# Mutating a nanobody against a chitin-binding domain protein

The starting design is a 114-residue nanobody that sits against its target using all three CDR loops and part of its framework. The target is a chitin-binding type-2 domain-containing protein from Thermomonosporaceae. Every structure and binding effect here is a computer prediction, not a measurement.

Target sequence: MHTTLSKLTATAAAAVALTSLYPAAAHAGQAVRSFVYKGQTCEDHSYDRTASYHCWAGPPDAQMYQTQARCSDGSYKHGNYEWYTSKYFSLVSCPPGTSVTWSRPEPQYD

Starting nanobody: QVQLVESGGGLVQAGGSLRLSCAASGSTISFYPTGWYRQAPGKQRELVAAINRRGRILYADSVKGRFTLSRDNAKNTVYLQMNSLKPEDTAVYYCNVQGYGTYWGQGTQVTVSS

Numbering runs sequentially along each chain, not by an antibody scheme. The binder's CDR2 meets target P60, Q63, M64, Y81 and the C-terminal Y109 and D110. Binder P33, A50 and Q98 surround target W83, while framework Y37 hydrogen-bonds to target E82, and framework R45 and W104 rest on target Y88.

All mutations are in the binder. Each mutant is compared with the parent, the best design so far, which stays until a mutant beats it.

## CDR2 and the target's C-terminus

Q: Binder P33 rests on target Q63 and W83, and binder R54 forms a salt bridge with target D110. Would P33T/R54L tighten or loosen the predicted grip?

A: Loosen it, and no reliable pose emerges. Leucine cannot pair with a carboxylate, which may matter, but the two mutations cannot be judged separately.

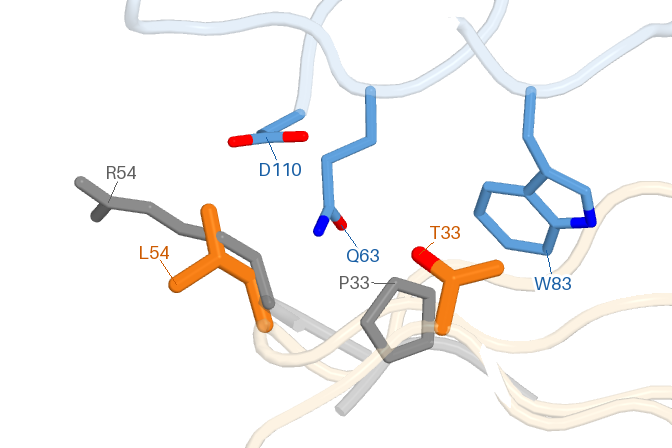
P33T/R54L overlaid on the parent's pose near target Q63, W83 and D110, with old side chains gray, new ones orange and target residues blue. In every panel, a dashed line is a polar contact in that particular model; only those that persist from model to model count as bonds in the text.

Q: R54H changes only the arginine paired with target D110. Can you tell whether predicted binding is better or worse than the parent's?

A: Worse, with an uncertain pose. Histidine is shorter and mostly uncharged, so it probably cannot sustain the salt bridge.

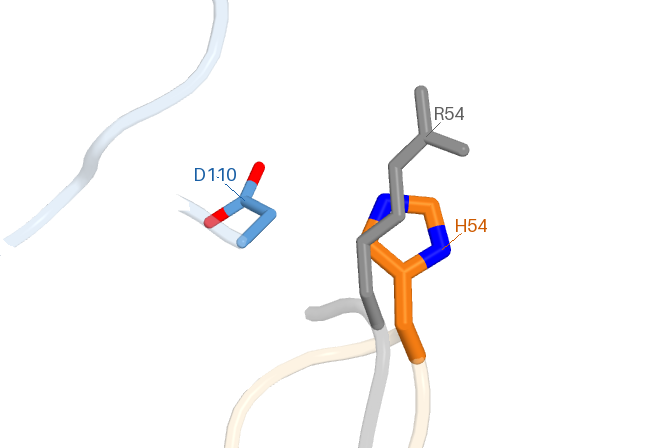
R54H overlaid on the parent's pose beside target D110.

Q: Binder R56 hydrogen-bonds to the backbone of target Y109, and binder L58 lies against target Y81. Does R56K/L58N favour or disfavour binding in the model?

A: Favours it, and this mutant becomes the parent. K56 keeps the hydrogen bond and N58 still meets target Y81, so the contacts do not explain the gain.

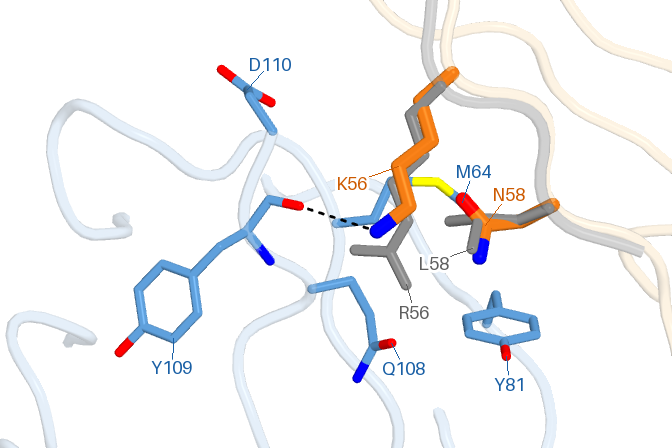
R56K/L58N with target M64, Y81 and Q108 to D110.

## Around target W83 and T85

Q: Binder T102, in CDR3, only grazes target T85. Is T102H expected to tighten or loosen the grip?

A: Loosen it greatly, leaving no dependable pose. So light a contact hardly accounts for this; perhaps the ring disturbs the shape of CDR3.

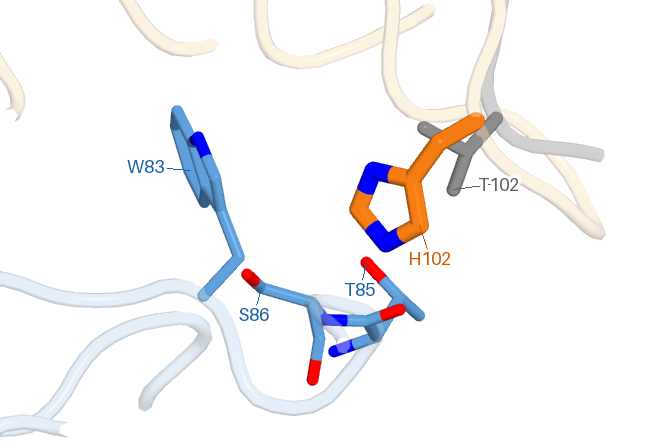
T102H overlaid on the parent's pose near target W83, T85 and S86.

Q: Binder P33 now leans on target W83, and binder K56 bonds to the backbone of target Y109. Does P33A/K56R leave predicted binding better or worse?

A: Neither; it looks about equal, so the parent stays. Both contacts survive, suggesting that alanine fits at 33 and that either basic residue can supply the bond at 56.

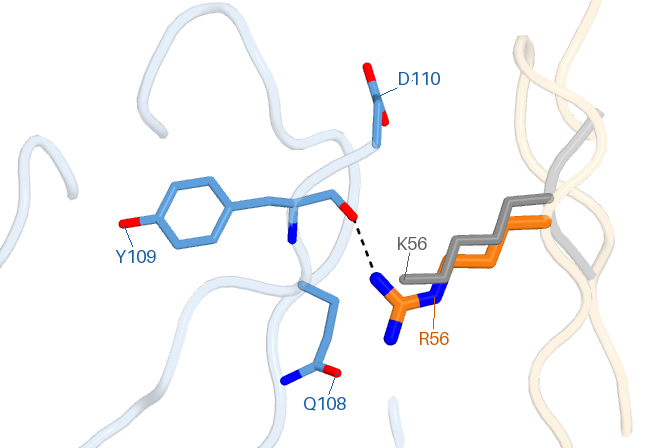
K56R with target Q108, Y109 and D110.

Q: Binder Q98 lies against target W83 and hydrogen-bonds to target T85. Is Q98R predicted to favour binding or disfavour it?

A: Disfavour it strongly, and the binder cannot be placed with confidence. Arginine is probably too long for glutamine's space, and its side chain cannot accept a hydrogen bond.

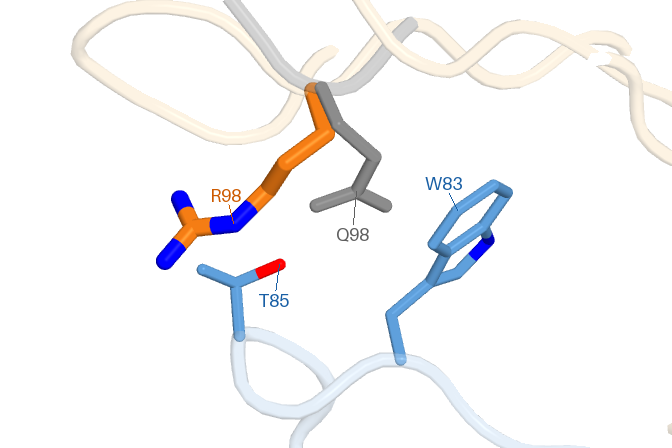
Q98R overlaid on the parent's pose near target W83 and T85.

## The tip of CDR2 and its flanks

Q: Binder R53 bonds to the backbone of target P60, forms a salt bridge with target D110 and meets target Q63 through packing and a backbone hydrogen bond. Would R53Y tighten or loosen the modelled grip?

A: Loosen it sharply, with no trustworthy pose. A rigid, neutral ring seems a poor substitute for a flexible cation with several hydrogen-bond donors.

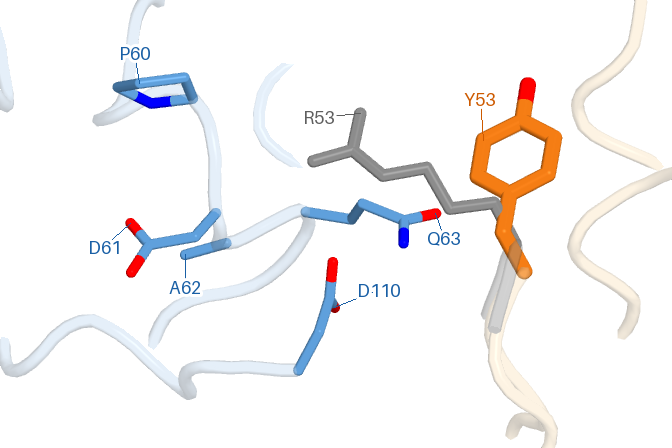
R53Y with target P60 to Q63 and D110.

Q: P33T/R53D replaces that same arginine and the proline on target W83. Should predicted binding be better or worse than the parent's?

A: Much worse, and the pose is unresolved. Aspartate might repel target D110, though P33T may share the blame.

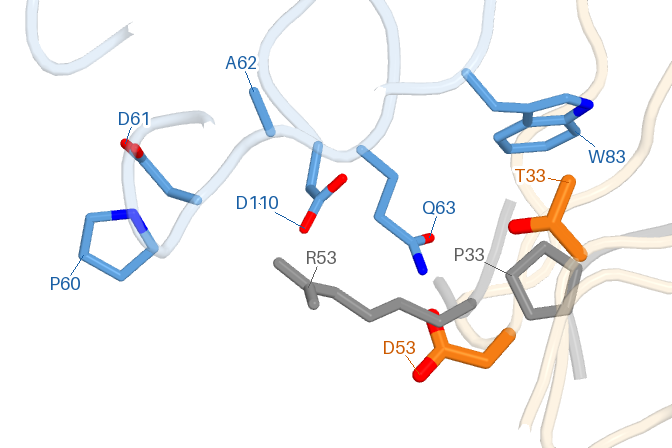
P33T/R53D overlaid on the parent's pose near target P60, Q63, W83 and D110.

Q: Binder N52 touches target W83 and hydrogen-bonds to target D110, next to binder R53 and its bond to target P60. Does N52P/R53K favour or disfavour computed binding?

A: Disfavours it heavily, without a convincing pose. Keeping a positive charge at 53 is not enough here. Proline cannot donate a hydrogen bond and may distort the loop, so lysine gets no clean test.

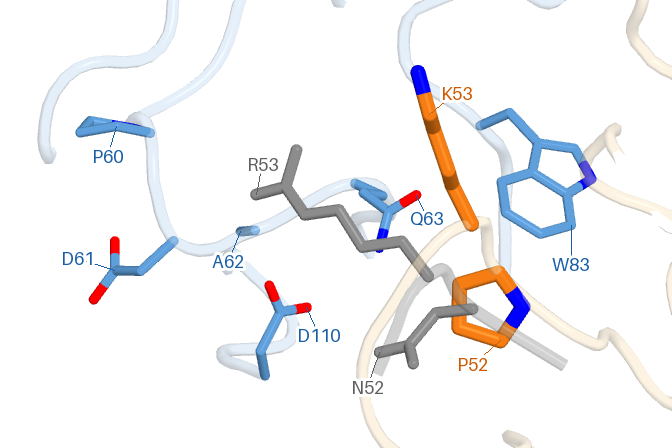
N52P/R53K with target P60, Q63, W83 and D110.

Q: P33N alters just the proline resting on target W83. Is the grip expected to tighten or loosen?

A: Loosen, with the binder's placement in doubt. A polar amide may fit awkwardly so close to the tryptophan ring.

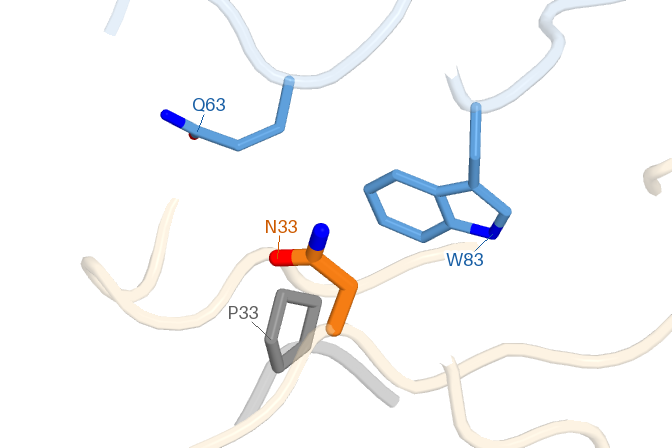
P33N with target Q63 and W83.

Q: N52T swaps the asparagine that meets target W83 and D110. Can you say whether binding is modelled as better or worse?

A: Better, and N52T is carried forward. Threonine keeps the hydrogen bond to target D110 and packs against that residue and target M64, plausibly helped by its methyl group. The gain comes even though binder R53 loses its salt bridge, its bond to target P60 and its packing on target Q63.

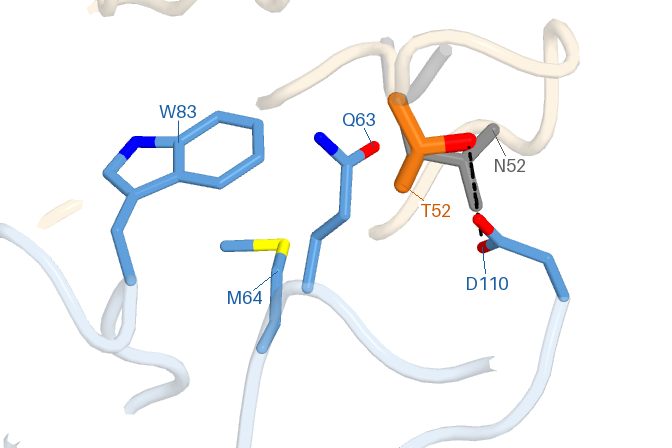
N52T with target Q63, M64, W83 and D110.

Q: Binder N58 sits against target M64 and Y81, while binder N96 brushes target W83. Does N58I/N96G favour or disfavour predicted binding?

A: Disfavours it markedly. I58 keeps both neighbours, but G96 makes no lasting contact. Binder Y37 trades its hydrogen bond from target E82 to W83 and leaves target Y88, and binder T52 leaves target M64. This rearrangement may be the cost, and either mutation could cause it.

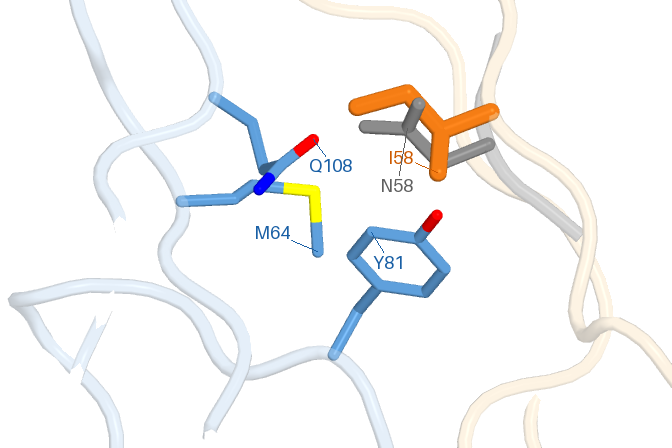
N58I with target M64, Y81 and Q108.

Q: Binder I51 skims target W83, and binder K56 bonds to the backbone of target Y109. Would I51L/K56Y tighten or loosen the computed grip?

A: Loosen it. L51 remains peripheral, while Y56 lies against target D110 and drops the backbone bond. That loss is a plausible cause, although leucine could also affect the fold.

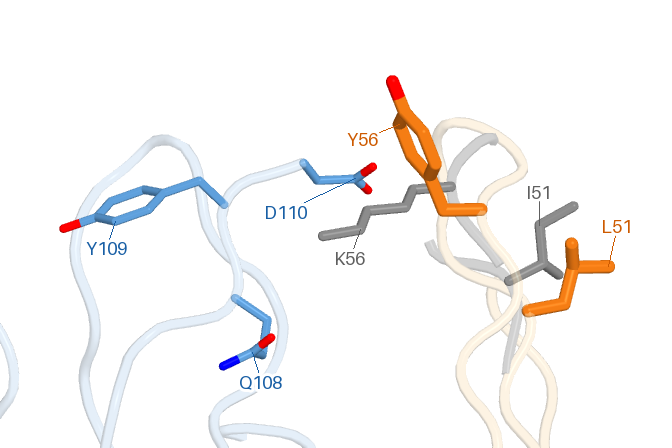
I51L/K56Y with target Q108, Y109 and D110.

## CDR1 and CDR3 along the target's surface

Q: P33G removes the proline ring that leans on target W83. Is predicted binding better or worse than the parent's?

A: Much better, making this the new parent. G33 itself only grazes target Q63 and W83, but binder T52 and R53 now pack against target Q63, and binder Q98 gains a backbone hydrogen bond to target T85. Extra room or flexibility probably lets these neighbours settle closer.

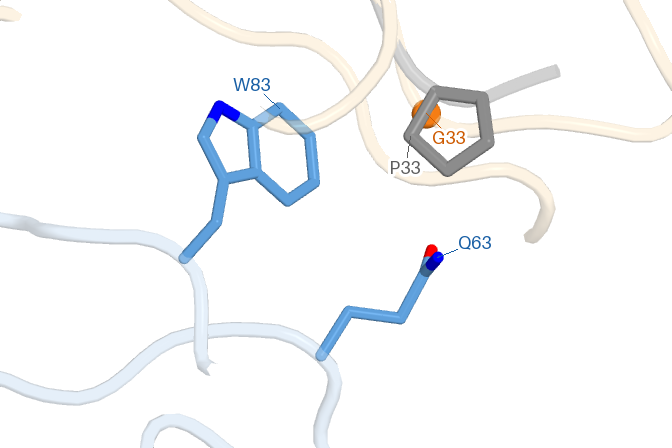
P33G with target Q63 and W83.

Q: G33F puts an aromatic ring where glycine brushes target Q63 and W83. Does the model suggest this favours or disfavours binding?

A: Disfavours it strongly, and no credible pose is found. Stacking on tryptophan needs space, which this position apparently lacks.

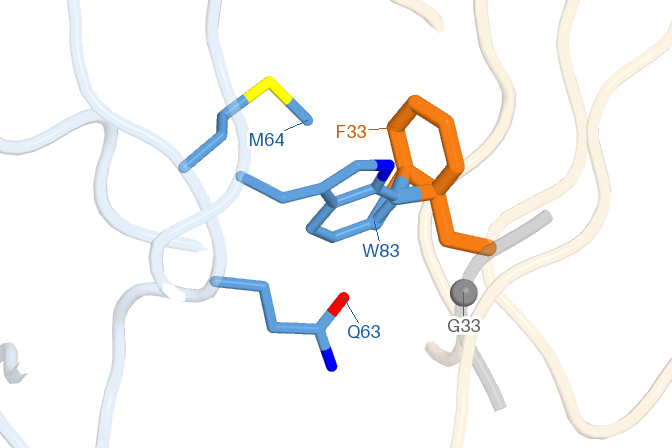
G33F with target Q63, M64 and W83.

Q: Binder Y100 rests on target T85. Would Y100R tighten or loosen the predicted grip?

A: Neither, likely, so the parent stays. R100 finds no stable partner and binder Q98 loses its backbone bond to target T85, while binder Y37 gains packing on target W83. The tyrosine at 100 appears dispensable.

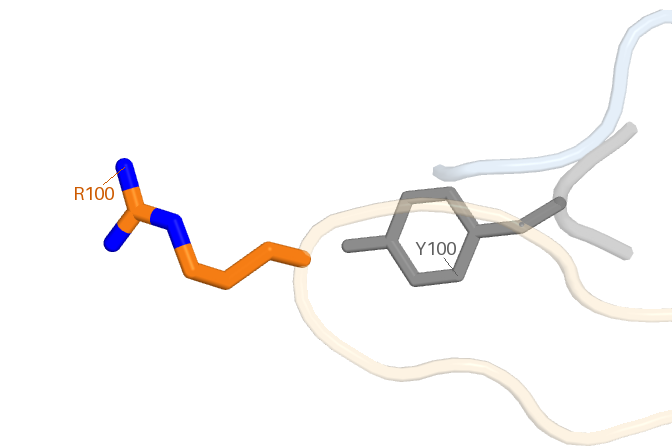
Y100R, with the parent overlaid on the mutant's pose and no target residue close enough to draw.

Q: Binder N58 contacts target Y81, and binder G99 lightly touches target W83, T85 and S86. Does N58I/G99R leave modelled binding better or worse?

A: Far worse. I58 reaches target M64, Y81 and Q108, yet R99 holds no contact and binder Q98 loses its backbone bond to target T85. Both mutants carrying I58 fare badly, which casts suspicion on isoleucine without isolating it.

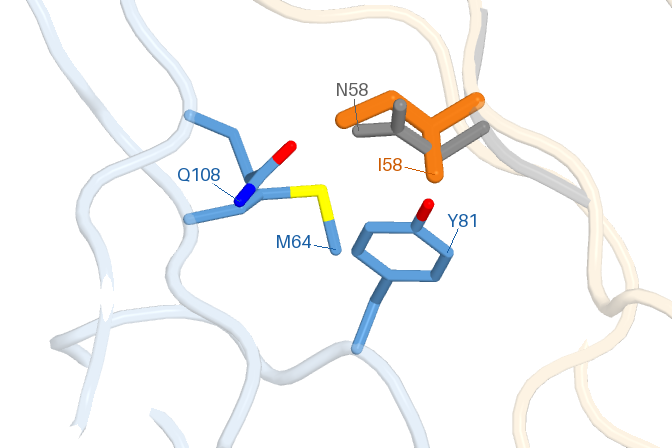
N58I with target M64, Y81 and Q108.

Q: G33Y/G99T replaces two binder glycines, one grazing target Q63 and W83, the other target W83, T85 and S86. Is it expected to favour binding or disfavour it?

A: Disfavour it greatly, with no settled pose. Tyrosine probably crowds position 33 as phenylalanine seems to, leaving the effect of T99 unknown.

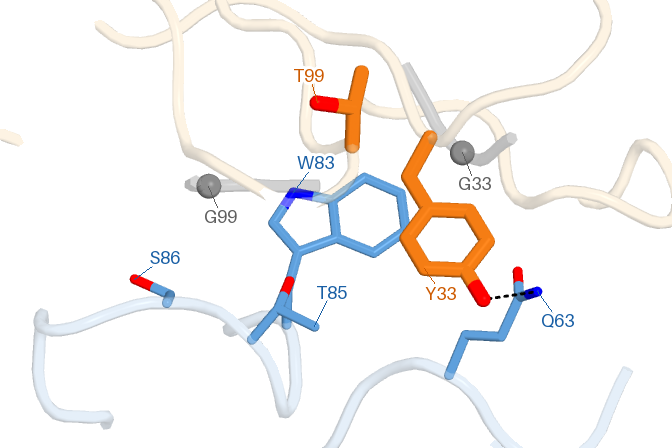
G33Y/G99T with target Q63, W83, T85 and S86.

Q: Binder G99 skims target W83, T85 and S86, and binder Y100 lies on target T85. Would G99R/Y100G tighten or loosen the modelled grip?

A: Tighten it, and both mutations are kept. R99 has no persistent partner and G100 only brushes target T85. Binder Y37 and T52 gain packing on target W83, while binder L47 leaves target Y81 and binder Q98 loses its backbone bond. The benefit looks indirect, perhaps from a reshaped CDR3. It also suggests that R99 alone does not explain the N58I/G99R result.

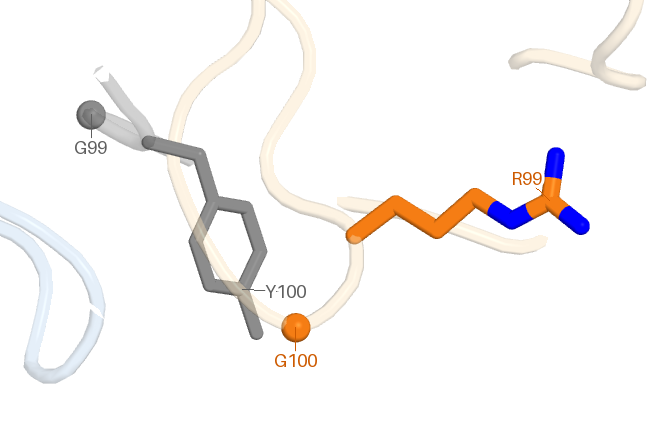
G99R/Y100G, with the parent overlaid on the mutant's pose and no target residue close enough to draw.

## The whole interface

The best design is P33G/N52T/R56K/L58N/G99R/Y100G. It is predicted to bind far better than the start, with a confidently modelled interface.

Final nanobody: QVQLVESGGGLVQAGGSLRLSCAASGSTISFYGTGWYRQAPGKQRELVAAITRRGKINYADSVKGRFTLSRDNAKNTVYLQMNSLKPEDTAVYYCNVQRGGTYWGQGTQVTVSS

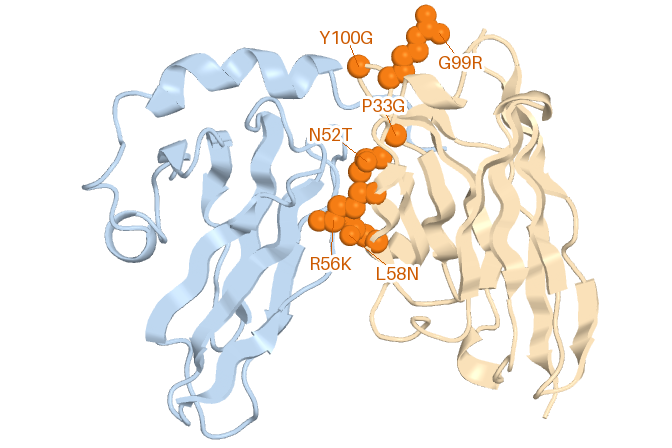
The final complex, with the target pale blue, the binder pale orange and side chains that differ from the start as orange spheres.

The predictions favour a CDR2 rich in hydrogen-bond donors. Binder T52 bonds to target D110 and packs against target Q63, M64 and W83. Binder R53 bonds to target P60 and Q63, R54 forms the salt bridge with target D110, and K56 bonds to the backbone of target Y109. Arginine is preferred at 53 and 54, either lysine or arginine seems to serve at 56, and asparagine suits 58, against target Y81.

Around target W83, the models favour glycine at binder position 33 and glutamine at 98, which also bonds to target T85. Binder R99 and G100 are supported as a pair. The unmutated A50 meets target M64 and W83, and the framework completes the interface: binder Y37 bonds to target E82, R45 and W104 rest on target Y88, and D61 bonds to target H78.

The predictions argue against aromatic rings or asparagine at binder position 33, removing the positive charge at 53 or 54, arginine at 98 and histidine at 102. Less certainly, they also count against tyrosine at 56 and isoleucine at 58.